# Shaping a minibinder against a nematode F-box associated protein

The target is an F-box associated domain-containing protein from Caenorhabditis remanei.

Target sequence: MNSIESLFVGSQLSITLNDLLNMNCVELNLIGNPFTVSEMERILQHWAIGGFKRLKYLCLSVRGFNMEDVLGELTHTRMTEKREYKCNTVPPITFSDRLISRNDGVVASFQYDQRFGVVHFGVWPDSDGNVY

Its site combines an N-terminal strand, neighbouring loops and several hydrophobic side chains. The 83-residue minibinder meets it with two helices and a strand.

Starting binder: MEIKKRKISLEEYRKRREEYLEFYEKNKDKKIEDEMIIENPEKEVYEIGPVDENGNIVYYPFSLDAEKIKKEMQKILRKILGL

Modelled complex:
């Protein structure tokens, strides 16, 4: 198993949903070959059941984005305050939209960047989700 | 055109990532024929991609051999991922 910590792919290179679900990166950026809303929902569901064991940050191109369709039946709330998320390799990201919760208490921020057509997803480092 | 793997700094990675995001935003309604992979195994950052005539890794649409470059970059990506 390759233990790539951080990967950025800027291209129309083909990474299938199954390939993505079997990756074990800490930070992953896939720009240029957009996922569908349905695929994005499956990616978030995979994370919610304990997948992506090392994942902290995900940036993906998404086609036809709709927040409610992507979130589906996942437990989520709206953020009431902006919070700065510190990544290892990319500049800090200000999250201000949604929090997704897992049953084990892990939370992640999730938002869509309309300008670039990408989602940002950041897993907070503790059950309280606030310390960097 | 040839494909190079080049070690870059974290600051260079951040700049290249931002440049690609800007490029993608401006060209998302076009076919993008250049491919770029940046990997950071254990904090050494490597950029992989096709080069221009000066040996610089580029991400602009250009080459008549874009399909060949895409196939080779796809092979490299699968190897990096162990897929």

All structures and binding outcomes here are computational predictions, untested by experiment. Each trial alters the best design so far, called the reference, and every substitution is in the binder.

## 1. Around the binder's second strand

Do p.Glu35Leu, p.Ile37Leu, p.Glu39Ala and p.Val58Ile leave binding intact?

Result: Yes, and they improve predicted binding. Positions 35 and 37 previously rest against target Leu13. Now Leu35, Leu37 and Ala39 form backbone hydrogen bonds with target Gly10, Phe8 and Glu5/Ser6, respectively. Gly10, Phe8 and Ser6 originally pair with binder residues 36, 38 and 40, suggesting that the strand slides by one residue. Position 58 stays clear of the target. Credit cannot be divided, and all four enter the reference.

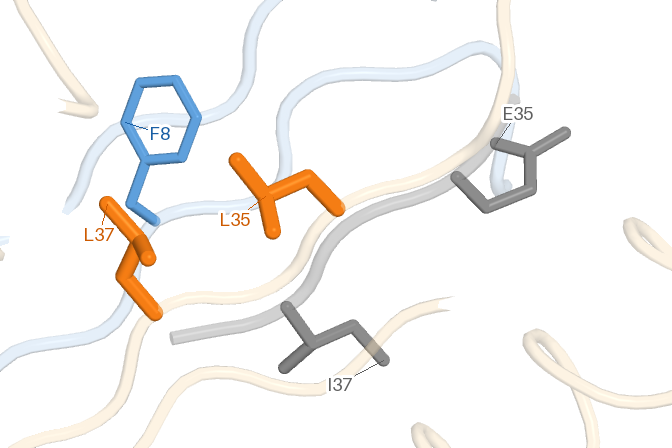
p.Glu35Leu and p.Ile37Leu near target Phe8, with the old binder overlaid on the new pose, old side chains gray, new ones orange and target residues blue. Each close-up shows one of several predicted models, with close polar atoms joined by dashes; the text follows the consensus of the predictions, so the two can differ.

## 2. Position 21, first helix

Is there any binding benefit from p.Leu21Gln?

Result: None. It is a predicted liability. Leucine touches target Ile31 and Phe116, whereas glutamine keeps only Phe116. A polar amide probably suits this greasy patch poorly, and Leu21 stays.

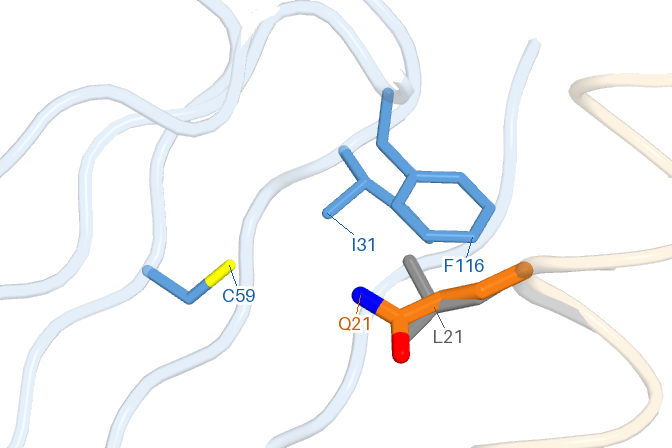
p.Leu21Gln beside target Ile31, Cys59 and Phe116.

## 3. Position 41, after the strand

Weaker or stronger: the binder with p.Pro41Lys?

Result: Stronger, in the model. Proline contacts target Ser3 and Glu5, while lysine lies against Ser3 and Ile4. No salt bridge appears, so relief from proline's rigid backbone is a likelier explanation than charge. Lys41 is carried forward.

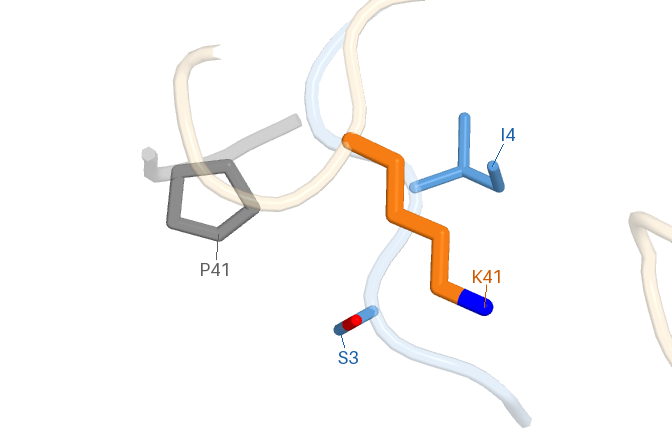
p.Pro41Lys near target Ser3 and Ile4, with the old binder overlaid on the new pose.

## 4. Loop, strand and second helix

Do p.Ile32Val, p.Asp34Asn, p.Leu37Ile and p.Met73Phe weaken the interaction?

Result: Yes, the predicted interaction weakens. Asp34 hydrogen-bonds to target Ser11 and Gln12, but asparagine holds only Ser11. Position 37 moves from target Leu13 to Val9, while positions 32 and 73 keep their partners. The thinner loop network may be responsible, though it is not tested alone. The reference stands.

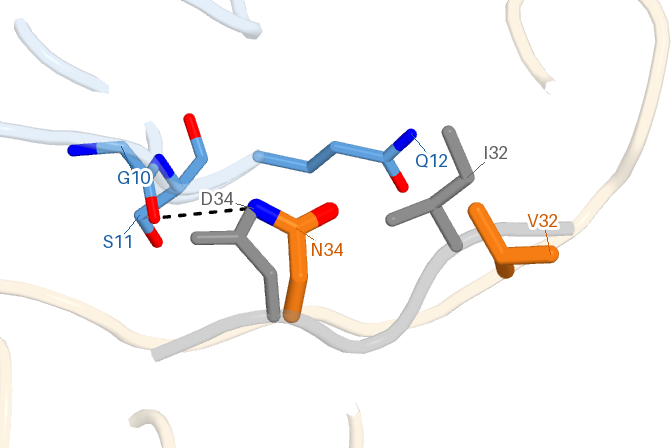
p.Asp34Asn and p.Ile32Val beside target Gly10, Ser11 and Gln12.

## 5. Loops flanking the strand

What is the verdict on p.Glu33Ala with p.Glu42Asp?

Result: Beneficial, by prediction. The glutamates only graze target Gln12 and Ser3. Ala33 is similarly peripheral and Asp42 has no lasting contact, so local contacts explain little. Elsewhere, binder Leu35 and Leu37 regain backbone bonds to target Gly10 and Phe8, which may help. Both substitutions join the reference.

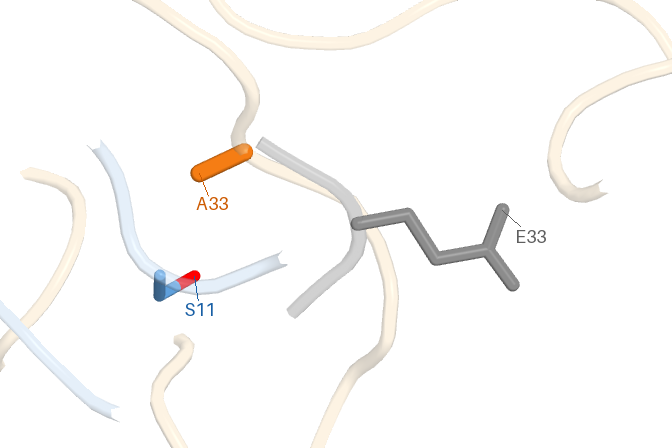
p.Glu33Ala near target Ser11.

## 6. One position in each helix

Do p.Arg17Gln and p.Leu77Glu leave binding intact?

Result: No, they impair modelled binding. Glutamine keeps arginine's contacts with target Phe8 and Asn29, but loses Val90 and Tyr57 while bonding to Thr89's backbone. Glu77 trades leucine's packing against target Val9 and Ile15 for a hydrogen bond to Ser14. A charge beside that hydrophobic patch is plausibly costly, although either substitution could contribute. Neither is kept.

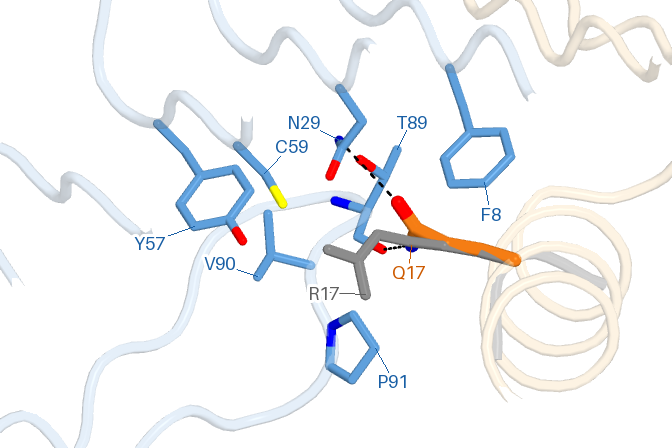
p.Arg17Gln among target Phe8, Asn29, Tyr57, Thr89 and Val90.

## 7. First helix, loop and strand

Does binding benefit from p.Arg17Trp, p.Leu21Asp, p.Ala33Val and p.Ala39Leu?

Result: No, the set is a computed liability. Tryptophan covers target Phe8, Val90 and Pro91 but loses arginine's hydrogen bonds to Asn29 and Tyr57. Asp21 abandons target Ile31 and scarcely reaches Phe116, echoing the earlier polar replacement. Val33 remains marginal, and Leu39 adds packing against target Glu5 and Ser6. The losses apparently outweigh the gains, and the reference holds.

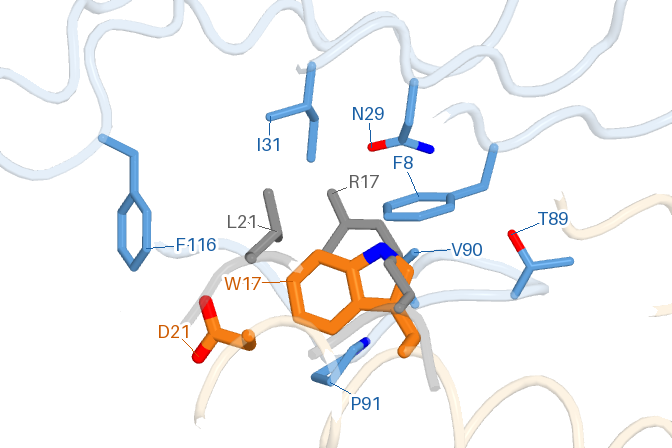
p.Arg17Trp and p.Leu21Asp near target Phe8, Asn29, Ile31, Val90 and Phe116.

## 8. Position 38, within the strand

Weaker or stronger: the binder with p.Ile38His?

Result: Weaker, the model predicts. Isoleucine nestles against target Ile4. Histidine instead takes over binder Leu37's packing and backbone bond with target Phe8, and binder Leu35 releases target Gly10. The more polar ring seems to shift the strand pairing. Ile38 remains.

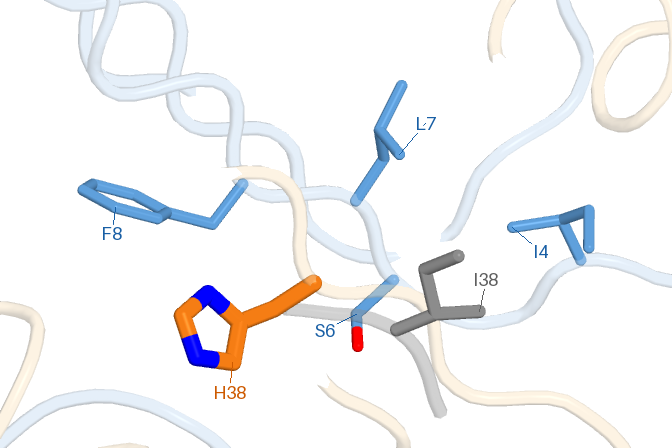
p.Ile38His beside target Ile4, Ser6, Leu7 and Phe8.

## 9. The second helix

Do p.Met73Ser and p.Leu81Phe weaken the interaction?

Result: Yes, the predicted interaction weakens sharply. Serine hardly reaches target Leu13, which methionine covers. Phe81 retains target Met23 but swaps Ile15 for Leu7. Lost hydrophobic cover, an awkward ring or both could explain the drop, and the pair is discarded.

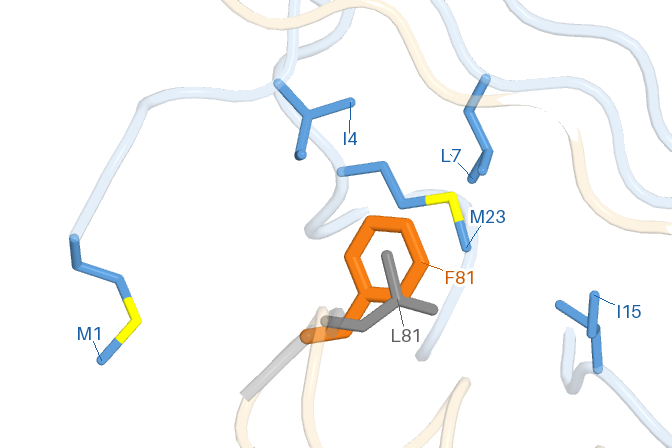
p.Leu81Phe among target Leu7, Ile15 and Met23.

## 10. Position 36, within the strand

What is the verdict on p.Met36Phe?

Result: Neutral, as computed. The side chain moves from target Leu13 to Val9, and one hydrophobic contact seems about as useful as the other. The reference keeps Met36.

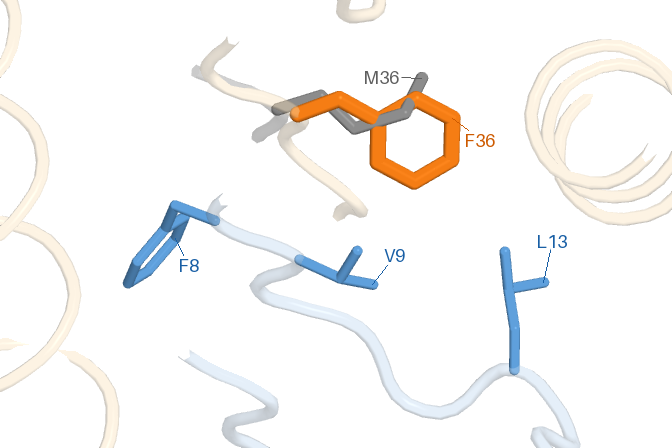
p.Met36Phe near target Phe8, Val9 and Leu13.

## 11. Position 40, at the strand's end

Does p.Asn40Lys leave binding intact?

Result: Yes, predicted binding is essentially untouched. Asparagine merely brushes target Ser3, Ile4 and Glu5. Lysine packs and forms backbone bonds with Glu5 and Ser6, but binder Leu35 and Leu37 lose their backbone bonds to the target. These effects may cancel, and the reference is unchanged.

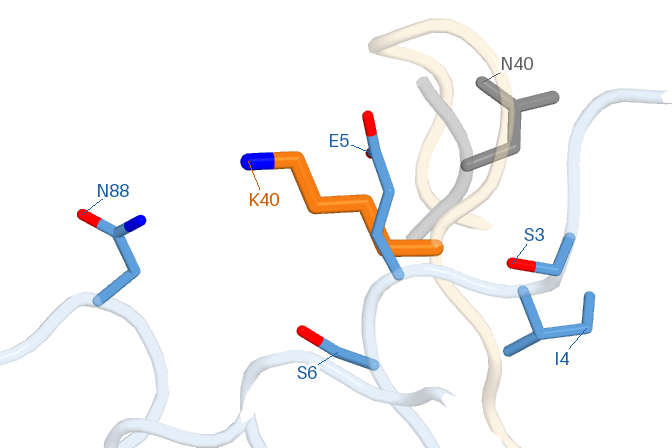
p.Asn40Lys beside target Ser3, Ile4, Glu5 and Ser6.

## 12. First helix and strand

Is there any binding benefit from p.Glu18Tyr, p.Tyr20Leu, p.Tyr24Leu and p.Ala39Tyr?

Result: None. They are a large predicted liability. The variant cannot be placed reliably, so its contacts are unknown. In the reference, Tyr20 covers target Phe8 and Gly10 and hydrogen-bonds to Ser11, while Tyr24 lies against Ser11, Ile31 and Gly32. Glu18 touches target Pro91, and Ala39 pairs with the target strand. Leucine lacks both ring and hydroxyl, which may matter, but no single cause is established. All four are dropped.

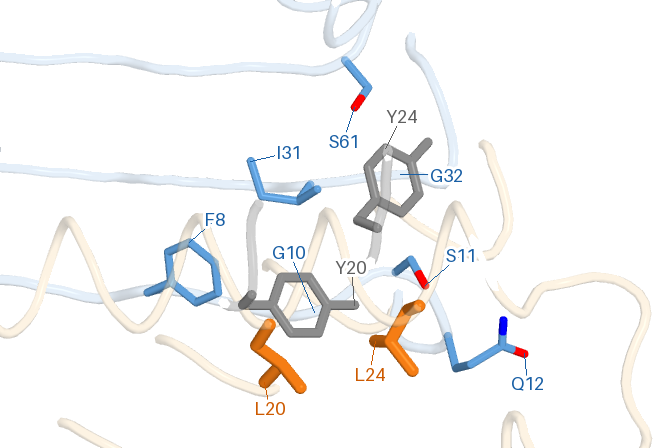
p.Tyr20Leu and p.Tyr24Leu overlaid on the reference pose near target Phe8, Gly10, Ser11 and Ile31.

## 13. Position 40 again

Weaker or stronger: the binder with p.Asn40Tyr?

Result: Stronger, by prediction. Where asparagine makes only glancing contact, tyrosine settles against target Asn2 and Ile4. Binder Ile38 also gains target Leu7, and binder Asp42 now hydrogen-bonds to target Asn2. Unlike lysine, the ring appears to add contact without disturbing the strand pairing. Tyr40 enters the reference.

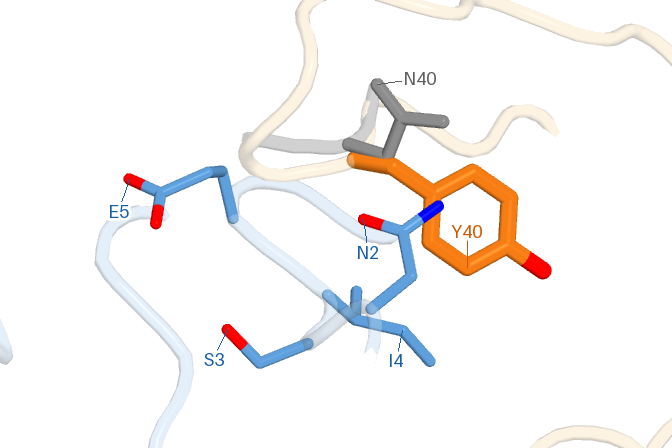
p.Asn40Tyr beside target Asn2, Ser3, Ile4 and Glu5.

## 14. Two loop aspartates

Do p.Asp34Lys and p.Asp42Thr weaken the interaction?

Result: Yes, the modelled interaction weakens greatly. Asp34 hydrogen-bonds to the backbone of target Ser11 and Gln12, whereas lysine only skims the loop. Thr42 loses the hydrogen bond to target Asn2. Short hydrogen-bond acceptors probably suit both spots, though their shares cannot be separated. Both aspartates stay.

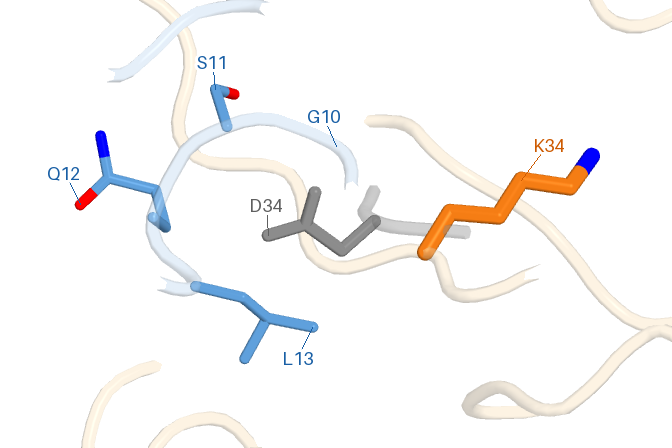
p.Asp34Lys near target Gly10, Ser11, Gln12 and Leu13.

## 15. Two strand positions

What is the verdict on p.Ile38Gln with p.Tyr40Leu?

Result: Severely detrimental, in the prediction. No dependable bound arrangement emerges. In the reference, Ile38 contacts target Ile4 and Leu7, and Tyr40 contacts Asn2 and Ile4. Making one polar and the other smaller may undo this cluster. The reference is retained.

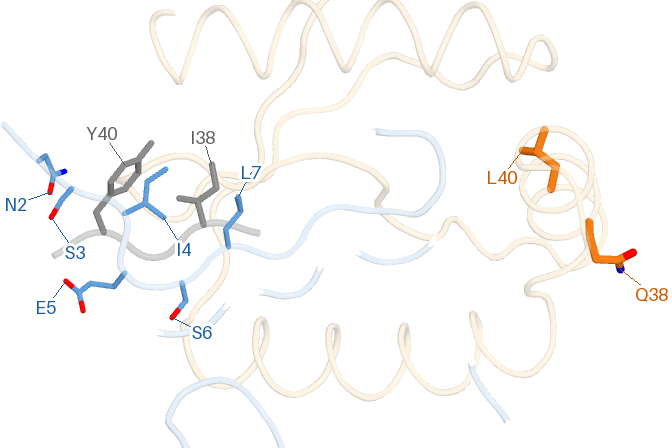
p.Tyr40Leu and p.Ile38Gln overlaid on the reference pose near target Asn2, Ile4 and Leu7.

## 16. Loop positions 28 and 42

Do p.Lys28Arg and p.Asp42Ser leave binding intact?

Result: No, they greatly impair predicted binding. Arginine preserves lysine's hydrogen bond to the backbone of target Arg115 but loses contact with Phe116. Serine, like threonine, gives up target Asn2. That repeated loss points toward Asp42, although it is never replaced alone. Neither substitution is adopted.

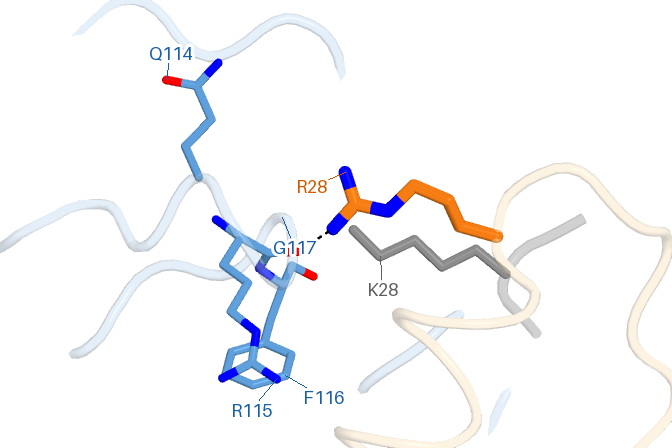
p.Lys28Arg beside target Gln114, Arg115, Phe116 and Gly117.

## What this target wants

The best design comes from trial 13, and its confidently modelled interface is predicted to be far better than the starting one. It carries p.Glu33Ala, p.Glu35Leu, p.Ile37Leu, p.Glu39Ala, p.Asn40Tyr, p.Pro41Lys, p.Glu42Asp and p.Val58Ile.

Final binder: MEIKKRKISLEEYRKRREEYLEFYEKNKDKKIADLMLIAYKDKEVYEIGPVDENGNIIYYPFSLDAEKIKKEMQKILRKILGL

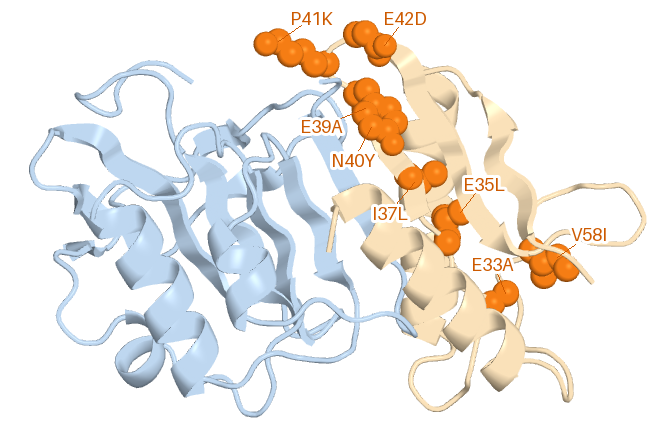
The final complex, with the target pale blue, the binder pale orange and side chains differing from the start as orange spheres.

The predictions favor a binder strand paired with the target's backbone through Leu35, Leu37, Ala39 and Lys41. Binder Ile38 and Tyr40 supply hydrophobic and aromatic cover around target Ile4, while position 36 accepts methionine or phenylalanine.

In the first helix, they favor nonpolar Leu21 against target Ile31 and Phe116. Evidence from grouped substitutions also supports the binder's hydrogen-bonding Arg17, aromatic Tyr20 and Tyr24, and short acceptors Asp34 and Asp42. The same caveat applies to Lys28 and to Met73, Leu77 and Leu81, which cover target Leu13, Ile15 and Met23.

The predictions argue against proline at binder position 41, polar replacements at 21, 38, 73 or 77, and new contacts gained at the expense of the existing strand pairing.